The binder covered a largely helical surface of the catabolic L-serine/threonine dehydratase (CHA1) of Saccharomyces cerevisiae, where nonpolar side chains lay among charged ones, bordered by loops and the start of the chain.

Target sequence: SIVYNKTPLLRQFFPGKASAQFFLKYECLQPSGSFKSRGIGNLIMKSAIRIQKDGKRSPQVFASSGGNAGFAAATACQRLSLPCTVVVPTATKKRMVDKIRNTGAQVIVSGAYWKEADTFLKTNVMNKIDSQVIEPIYVHPFDNPDIWEGHSSMIDEIVQDLKSQHISVNKVKGIVCSVGGGGLYNGIIQGLERYGLADRIPIVGVETNGCHVFNTSLKIGQPVQFKKITSIATSLGTAVISNQTFEYARKYNTRSVVIEDKDVIETCLKYTHQFNMVIEPACGAALHLGYNTKILENALGSKLAADDIVIIIACGGSSNTIKDLEEALDSMRKKDTPVIEVADNFIFPEKNIVNLKSA

Starting minibinder, 95 residues: MDPEVQKRIDEFRKRVEEVWKKAQELMEELFDKGNTEEAIEKALEILDDLYLEIMKFQYETGDSRFLDIALAVMERILKLNEEAREIALENWEKR

Here is the predicted structure of the unmutated complex.
Amino acid sequence: SIVYNKTPLLRQFFPGKASAQFFLKYECLQPSGSFKSRGIGNLIMKSAIRIQKDGKRSPQVFASSGGNAGFAAATACQRLSLPCTVVVPTATKKRMVDKIRNTGAQVIVSGAYWKEADTFLKTNVMNKIDSQVIEPIYVHPFDNPDIWEGHSSMIDEIVQDLKSQHISVNKVKGIVCSVGGGGLYNGIIQGLERYGLADRIPIVGVETNGCHVFNTSLKIGQPVQFKKITSIATSLGTAVISNQTFEYARKYNTRSVVIEDKDVIETCLKYTHQFNMVIEPACGAALHLGYNTKILENALGSKLAADDIVIIIACGGSSNTIKDLEEALDSMRKKDTPVIEVADNFIFPEKNIVNLKSA
Amino acid sequence: MDPEVQKRIDEFRKRVEEVWKKAQELMEELFDKGNTEEAIEKALEILDDLYLEIMKFQYETGDSRFLDIALAVMERILKLNEEAREIALENWEKR
């Protein structure tokens, strides 16, 4: 597709005892460096077509993320030659601001937190467009059906690659993915539903301690909202998950694992050393289960045979360097844990949300 | 109204139909040989190239009629993506 690549599904050999065959889906090879290219690209294309069919206005794209979602929106618009404006919070690293600007997108720095940047985008940028000529396409980071549909295309590719490699899908005992707001998870479920596999292949959703909203929601049996996010895995640092994510996890055989920040950072550095690929903590959380198959077996509730297959979504991410990871690890050894304050509560449609301190 | 821009608009409208026909003929040829995935990939490549060519003129002229034509090509790209998904599912069901 013009906005995303077909990515490889390749055997990954983790050092140590082999207890299963691991395959990675390399979403880090997407145009924006992450799976976000799939869903956000699909949203933009479908929205642009809908606007064109209405025939009254031209599309322009607006995003409020200084992370992988904003970069994916800007990258997609660069490839589609559509106008794009990204508002990023003041704490956004200069490296990320520069990467977004290099796509040709307009970047505005405003707001201390995501919510303030989002408010500025809506009230000071989108409200000032000529609404008789322009129809805005607002890019949510994860909670949109077109985003989930776009992400689901990776399952079409996985199924095709297993067939071309002469691998029976019956050997696939799990899919491992990290969970932030739930967009990736929703896409995987929708792809599996298409093939009648959502009831057969368990998904292991991985989070880090301090932003483990998915795990806590499942344990309590209700969607929860964290008032404070304390994990260094900023790509997973949403205070709530999509309602759809909670519903899918209750409907299907989904397992939840929470990994400590320190272990995730060490995995990121180990993977970079062994395989020459820099990955961010969100991706490292999923890869950690490749290095630690006992954790994976516990989550699945069974031992893995040597010919069992587990697929890990290498979700990617472009927000960090090796230096960033080393500094984060040093901070943890000195017990300086970064705290990400969520200034506003995310509004759920239902009033039975349970507010918790980070665990 | 610029007559040179209008001439280019008319040319692209004709070319969208010609390129679509060429993409369909390529797909039919490769489908007959059993190369279904390759057929769709090559057809998408042809349409992607056309989309980008039209958007070059949108960028250079600022005339939104080029965007309208490019979005018509984009719709066909999305349709092929859906067809690719349907073919993958059909192949899966026949295993």
């Amino acid at each position: 597709s013009i906005v995303y690549n077909k990515t490889p599904l390749l055997r990954q050999f983790f050092p140590g005892k082999a207890s299963a065959q691991f395959f990675l889906k390399y979403e880090c090879l997407q145009p924006s460096g992450s799976f976000k290219s799939r869903g956000i690209g699909n949203l933009i294309m479908k929205s642009a077509i809908r606007i064109q069919k209405d025939g009254k206005r031209s599309p322009q794209v607006f995003a409020s993320s200084g992370g992988n979602a904003g970069f994916a929106a800007a990258t997609a618009c660069q490839r589609l030659s559509l106008p794009c404006t990204v508002v990023v919070p003041t704490a956004t690293k200069k490296r990320m601001v520069d990467k977004i600007r290099n796509t040709g997108a307009q970047v505005i720095v405003s707001g201390a937190y995501w919510k303030e940047a989002d408010t500025f985008l809506k009230t000071n940028v989108m409200n000032k467009i000529d609404s008789q000529v322009i129809e805005p396409i607002y890019v949510h980071p994860f909670d949109n059906p077109d985003i989930w549909e776009g992400h689901s295309s990776m399952i079409d590719e996985i199924v095709q690659d297993l067939k071309s490699q002469h691998i029976s899908v019956n050997k696939v005992k799990g899919i491992v993915c990290s969970v932030g707001g739930g967009g990736l998870y929703n896409g995987i479920i929708q792809g599996l539903e298409r093939y009648g596999l959502a009831d057969r292949i368990p998904i292991v959703g991985v989070e880090t301690n301090g932003c483990h909203v998915f795990n806590t929601s499942l344990k309590i049996g209700q969607p929860v909202q964290f008032k404070k996010i304390t994990s260094i895995a900023t790509s997973l640092g949403t205070a709530v998950i999509s309602n759809q994510t909670f519903e899918y996890a209750r409907k299907y055989n989904t397992r939840s694992v929470v990994i400590e920040d320190k272990d995730v950072i060490e995995t990121c550095l180990k993977y970079t050393h062994q395989f020459n690929m820099v990955i961010e903590p969100a991706c490292g959380a999923a890869l950690h289960l490749g290095y630690n198959t006992k954790i994976l077996e516990n989550a699945l509730g069974s031992k893995l045979a040597a010919d069992d297959i587990v697929i890990i979504i290498a979700c990617g991410g472009s927000s960090n360097t090796i230096k960033d990871l080393e500094e984060a690890l040093d901070s943890m050894r000195k017990k300086d844990t970064p705290v990400i304050e969520v200034a506003d509560n995310f509004i759920f449609p239902e009033k039975n949300i349970v507010n918790l301190k980070s665990a | 109204m610029d007559p040179e821009v209008q001439k280019r608009i008319d040319e692209f409208r004709k070319r969208v139909e010609e390129v679509w026909k060429k993409a369909q003929e390529l797909m039919e040829e490769l489908f007959d040989k059993g190369n279904t995935e390759e057929a769709i990939e090559k057809a998408l490549e042809i349409l992607d190239d056309l989309y980008l060519e039209i958007m070059k003129f949108q960028y250079e002229t600022g005339d939104s009629r080029f965007l309208d034509i490019a979005l018509a090509v984009m719709e066909r790209i999305l349709k092929l993506n859906e067809e690719a998904r349907e073919i993958a599912l059909e192949n899966w069901e026949k295993r």

The binder's second helix rested on target Ile2, Leu80 and Ser81, while its third ran from target Met45 and Ile49 to the neighborhood of Tyr195. All structures and binding effects described here were computed from modelled interfaces, and none was measured. Each mutant was made from the template, meaning the best binder up to that point.

## Mutant 1: Leu71Lys

Leu71, in the binder's third helix, lay against target Gln52. Placed in the template, Leu71Lys shifted predicted binding very unfavorably and was set aside. The mutant could not be positioned reliably, perhaps because a flexible, charged lysine was a poor substitute for leucine's compact nonpolar surface.

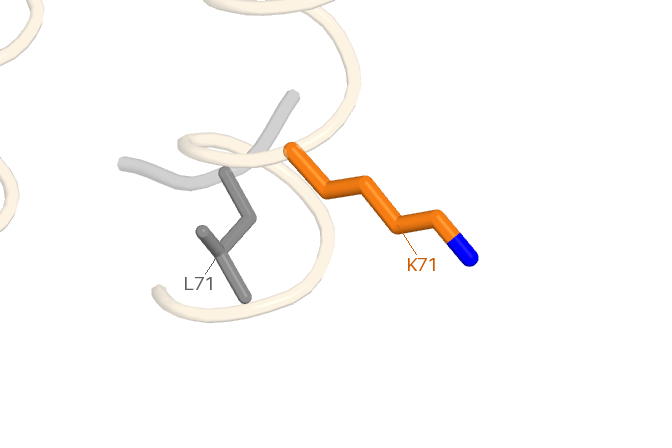
Leu71Lys, with the old binder overlaid on the new pose, the old side chain gray and the new orange; target residues, elsewhere blue, are too distant to appear. Each close-up shows one of several predicted models, with close polar atoms joined by dashes; the discussion ignores those that don't recur across predictions.

## Mutant 2: Ala72Glu

The neighboring binder residue, Ala72, had no consistent contact with the target. After Ala72Glu the interface was predicted to be far more stable, and this mutant became the template. The glutamate only grazed target Gln52, and binder Ala88 lost contact with target Gln160, so the contacts did not explain the gain.

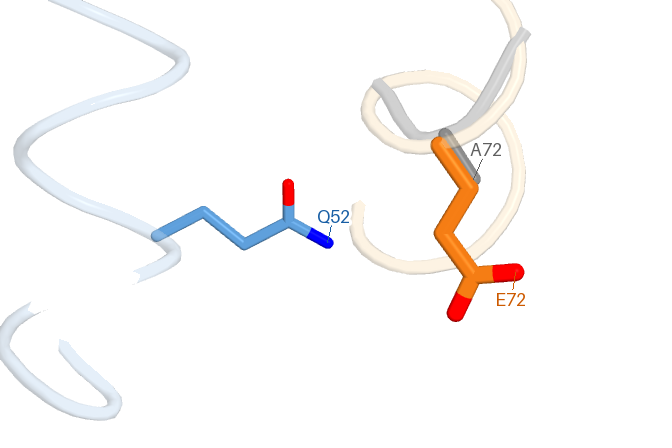
Ala72Glu beside target Gln52.

## Mutant 3: Leu78Trp

Binder Leu78, midway along the third helix, nestled against target Met45, Lys46 and Ile49. With Leu78Trp in place, the binder was expected to bind far more loosely, so leucine stayed. No dependable arrangement of the complex emerged; the indole was probably too bulky for a site that accommodated leucine.

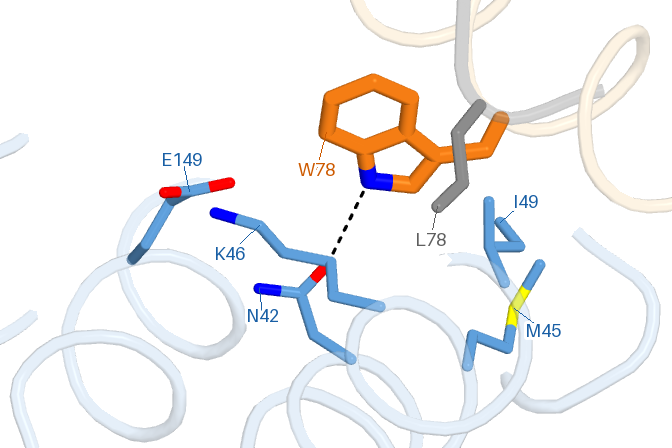
Leu78Trp with target Asn42, Met45, Lys46, Ile49 and Glu149.

## Mutant 4: Asn91Tyr

Near the end of the same helix, binder Asn91 brushed target Lys163. Owing to Asn91Tyr, the modelled interaction was severely undermined, and the template stood. The binder's placement became uncertain. A large aromatic ring may have fitted this polar edge poorly, although so faint an original contact hardly accounted for the loss.

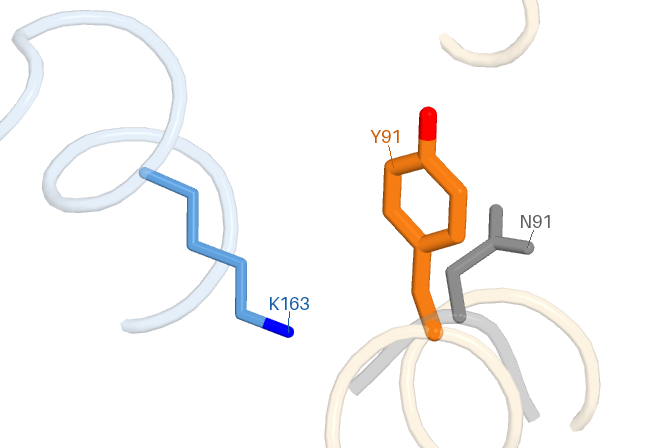
Asn91Tyr beside target Lys163.

## Mutant 5: Asn91Asp

Binder Asn91, still in glancing contact with target Lys163, was next changed to aspartate. The binder bearing Asn91Asp outperformed the template in the predictions and replaced it. The contact remained marginal, but aspartate kept asparagine's size while adding a negative charge, which plausibly attracted the lysine without requiring close packing.

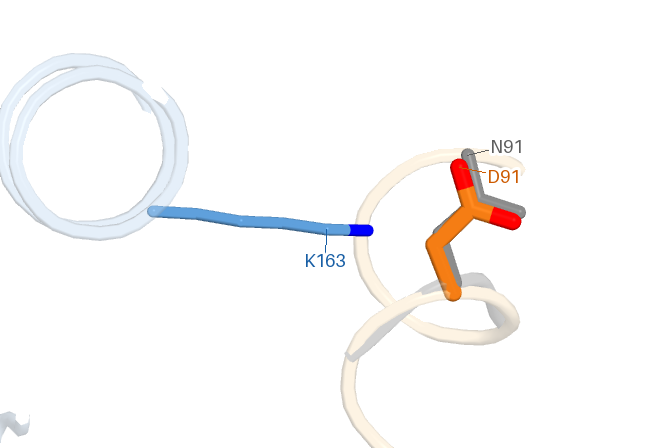
Asn91Asp beside target Lys163.

## Mutant 6: Leu78Trp and Leu89Gln

Binder Leu78 met target Met45, Lys46 and Ile49, while Leu89, three turns along, met target Arg194 and Tyr195. Introducing Leu78Trp and Leu89Gln moved computed binding sharply for the worse, and neither was kept. The complex had no trustworthy geometry. Since the tryptophan alone had been very damaging, the glutamine's effect could not be judged.

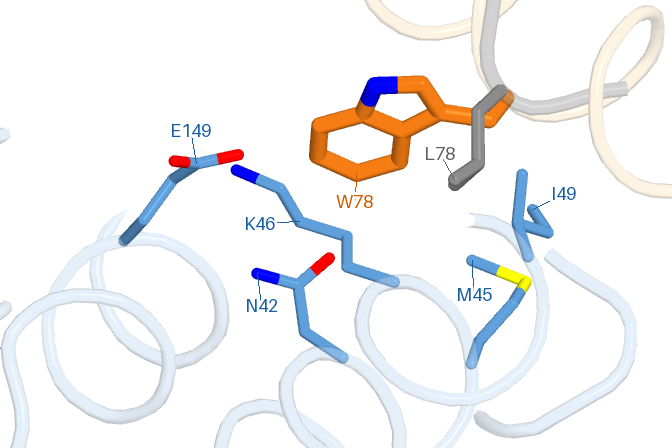
Leu78Trp in the double mutant, with target Asn42, Met45, Lys46, Ile49 and Glu149.

## Mutant 7: Gln58Phe and Arg85Tyr

Gln58, in the binder's second helix, had no regular partner on the target. Arg85, in the third, formed a salt bridge with target Asp156 but also pressed against the like-charged target Arg194. After Gln58Phe and Arg85Tyr, the modelled interface was about as stable as before, and the template was retained.

Phe58 skimmed target Ser58, while Tyr85 hydrogen-bonded to target Tyr4 and lay on Ser153 and Asp156. Binder Glu37 and Tyr59 gained contacts with target Lys6 and Ser81, respectively, whereas binder Leu89 and Trp92 parted from target Arg194 and Val159. Gains and losses may have cancelled.

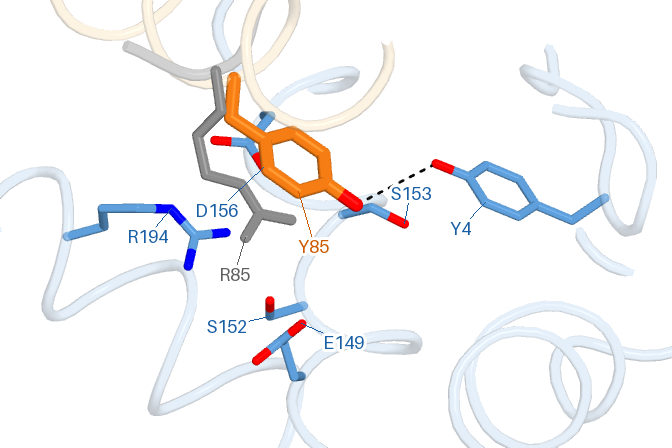
Arg85Tyr with target Tyr4, Glu149, Ser152, Ser153, Asp156 and Arg194.

## Mutant 8: Met55Thr and Gln58Ile

In the binder's second helix, Met55 leaned on target Ser81, and Gln58 made no lasting contact. Once it carried Met55Thr and Gln58Ile, the binder was predicted to hold the target far more loosely, and both were dropped. Its position was poorly defined. Two β-branched residues may have strained the helix, or threonine may have lacked methionine's reach.

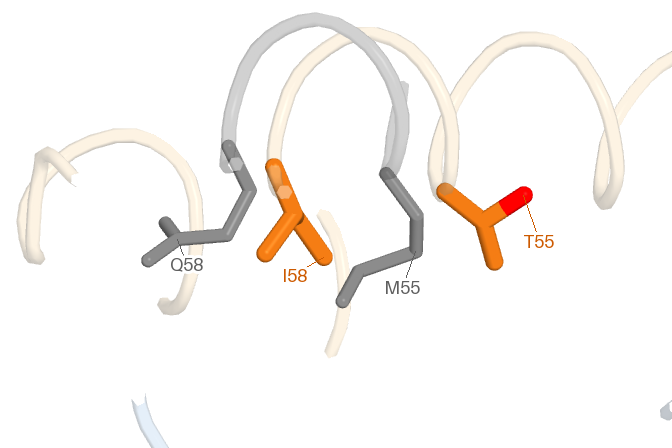
Met55Thr and Gln58Ile, with the old binder overlaid on the new pose and no target residue near enough to draw.

## Mutant 9: Gln58Tyr and Asn81Glu

Binder Gln58 still lacked a steady partner, and Asn81, in the third helix, only just reached target Ser1. Through Gln58Tyr and Asn81Glu, the predicted interaction was reinforced, and both entered the template.

Glu81 packed against target Ser1 and hydrogen-bonded to it, while Tyr58 lightly touched target Ser58. Binder Tyr59 also engaged target Ser81, as it had in mutant 7 without net benefit. A carboxylate is a good hydrogen-bond acceptor, making Glu81 a plausible contributor, but neither mutation was tested alone.

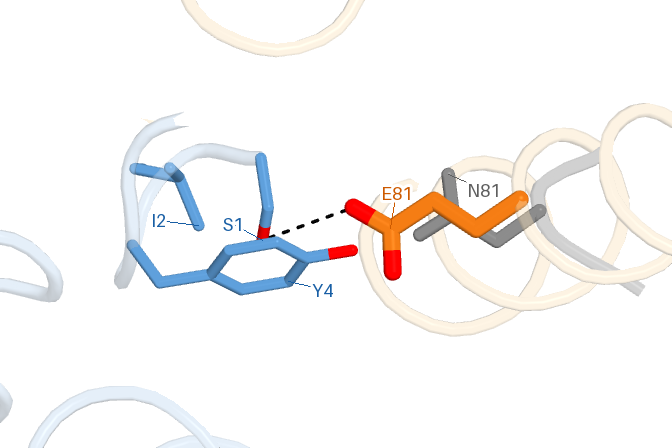
Asn81Glu with target Ser1, Ile2 and Tyr4.

## Mutant 10: Trp92Asn

Binder Trp92, at the far end of the third helix, sat among target Val159, Val169, Tyr195 and Leu197 and hydrogen-bonded to the Tyr195 backbone. The binder bearing Trp92Asn fell far below the template in predicted binding and was discarded. No reliable binding mode was found, presumably because a small polar amide could not cover this hydrophobic patch.

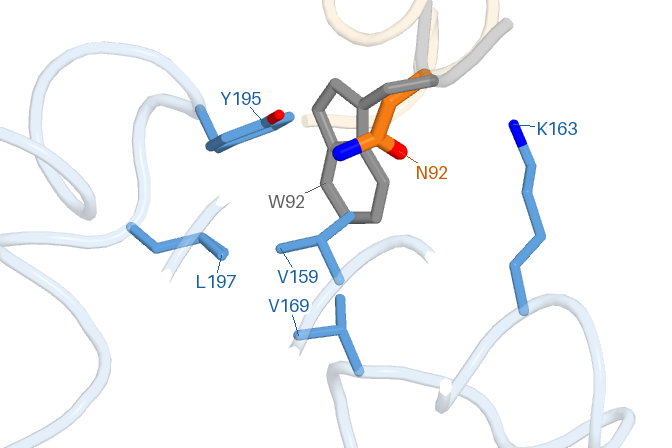
Trp92Asn with target Val159, Lys163, Val169, Tyr195 and Leu197.

## Mutant 11: Tyr59Ile

Tyr59, in the binder's second helix, rested on target Ser81 and hydrogen-bonded to its backbone. Tyr59Ile left computed binding about where it was and was not carried forward. Isoleucine scarcely reached that serine, suggesting that the hydrogen bond was dispensable, although relief of a like-charge approach between binder Glu82 and target Glu149 may have compensated.

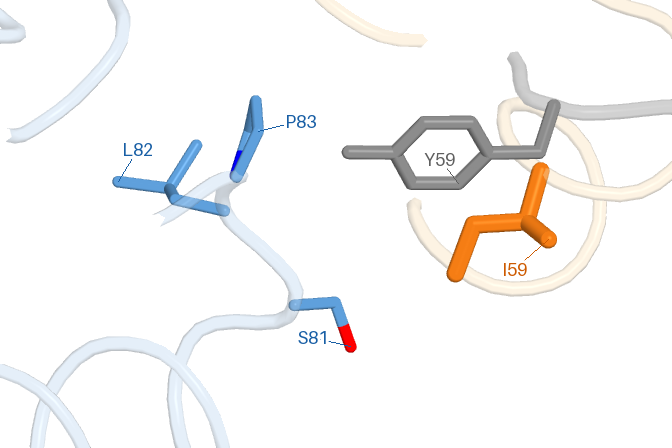
Tyr59Ile with target Ser81, Leu82 and Pro83.

## Mutant 12: Ile77Phe and Glu81Asn

In the binder's third helix, Ile77 grazed target Met45, and Glu81 hydrogen-bonded to target Ser1. After Ile77Phe and Glu81Asn, the interface was predicted to be much less stable, and the template stood.

Phe77 settled against target Ser1 and Ile2, but Asn81 lacked the hydrogen bond. Binder Leu52 and Leu89 lost their contacts with target Ile2 and Arg194, and binder Glu37 neared the like-charged target Asp161. The ring may have nudged the binder out of place, though its effect could not be separated from the glutamate's removal.

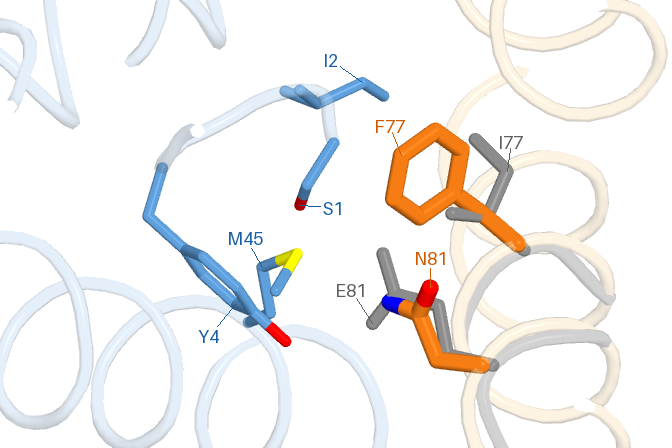
Ile77Phe and Glu81Asn with target Ser1, Ile2, Tyr4 and Met45.

## Mutant 13: Met55Leu and Glu81Asn

Binder Met55 touched target Ser81, and binder Glu81 held target Ser1. With Met55Leu and Glu81Asn, the binder was expected to bind much more weakly, and neither was retained. Its contacts could not be assigned with confidence. Loss of the hydrogen bond, a poorer fit of branched leucine, or both could have been responsible.

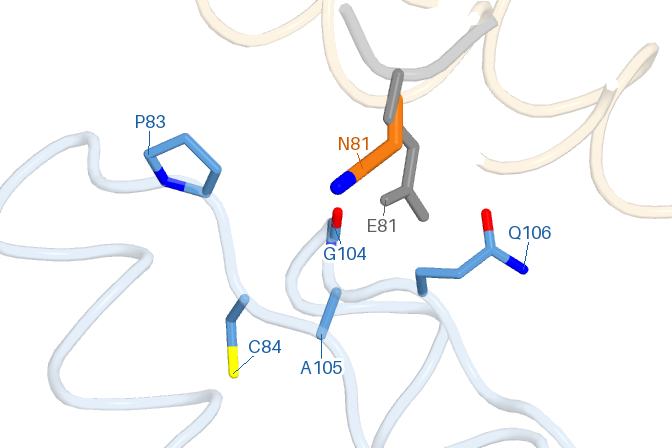
Glu81Asn, with the old binder overlaid on the new pose, near target Pro83, Cys84, Gly104, Ala105 and Gln106.

## Mutant 14: Glu81Asn and Trp92Gly

Binder Glu81 engaged target Ser1, while binder Trp92 covered the hydrophobic patch around target Tyr195. As a result of Glu81Asn and Trp92Gly, the computed interaction was greatly weakened, and the pair was rejected. The binder found no well-defined position. Judging from mutant 10, losing the indole could have sufficed, leaving the share of Glu81Asn unknown.

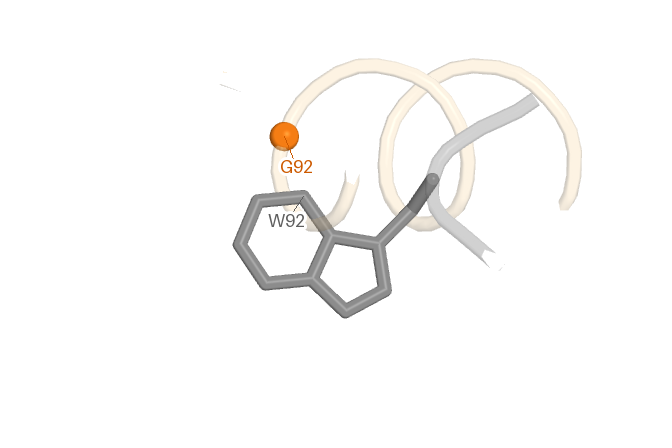
Trp92Gly, with the old binder overlaid on the new pose and no target residue within drawing range.

## The best design and its interface

The best design was mutant 9, which carried Gln58Tyr, Ala72Glu, Asn81Glu and Asn91Asp. Its interface was modelled with confidence, and its predicted binding far surpassed that of the starting binder.

Final sequence: MDPEVQKRIDEFRKRVEEVWKKAQELMEELFDKGNTEEAIEKALEILDDLYLEIMKFYYETGDSRFLDIALEVMERILKLEEEAREIALEDWEKR

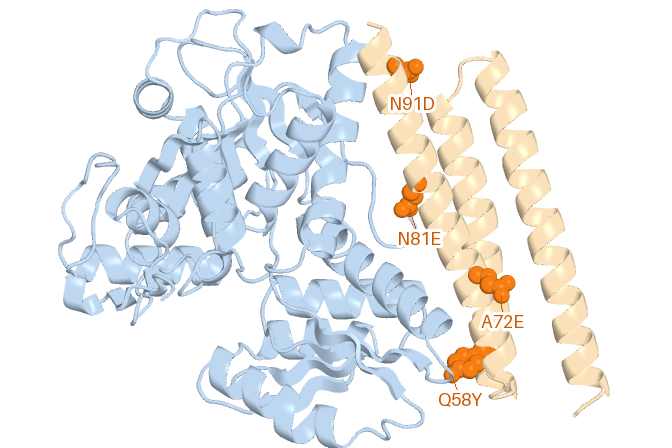
The whole final complex, with the target pale blue, the binder pale orange and side chains that differ from the start as orange spheres.

The predictions favored a third helix with well-fitted nonpolar side chains: Leu71 against target Gln52, Leu78 against target Met45 and Ile49, and Trp92 on the patch around target Tyr195. They also favored acidic residues at binder positions 72 and 91, the latter near target Lys163, and Glu81 facing target Ser1 in company with binder Tyr58. Every mutant that gave up binder Met55 or Glu81 fared much worse, though always with a second mutation present. Binder position 59 tolerated isoleucine, and position 85 tolerated tyrosine alongside Gln58Phe.

The changes to avoid in the binder, by these predictions, were lysine at 71, a bulky aromatic ring at 78 or 91, and a small residue in place of the tryptophan at 92.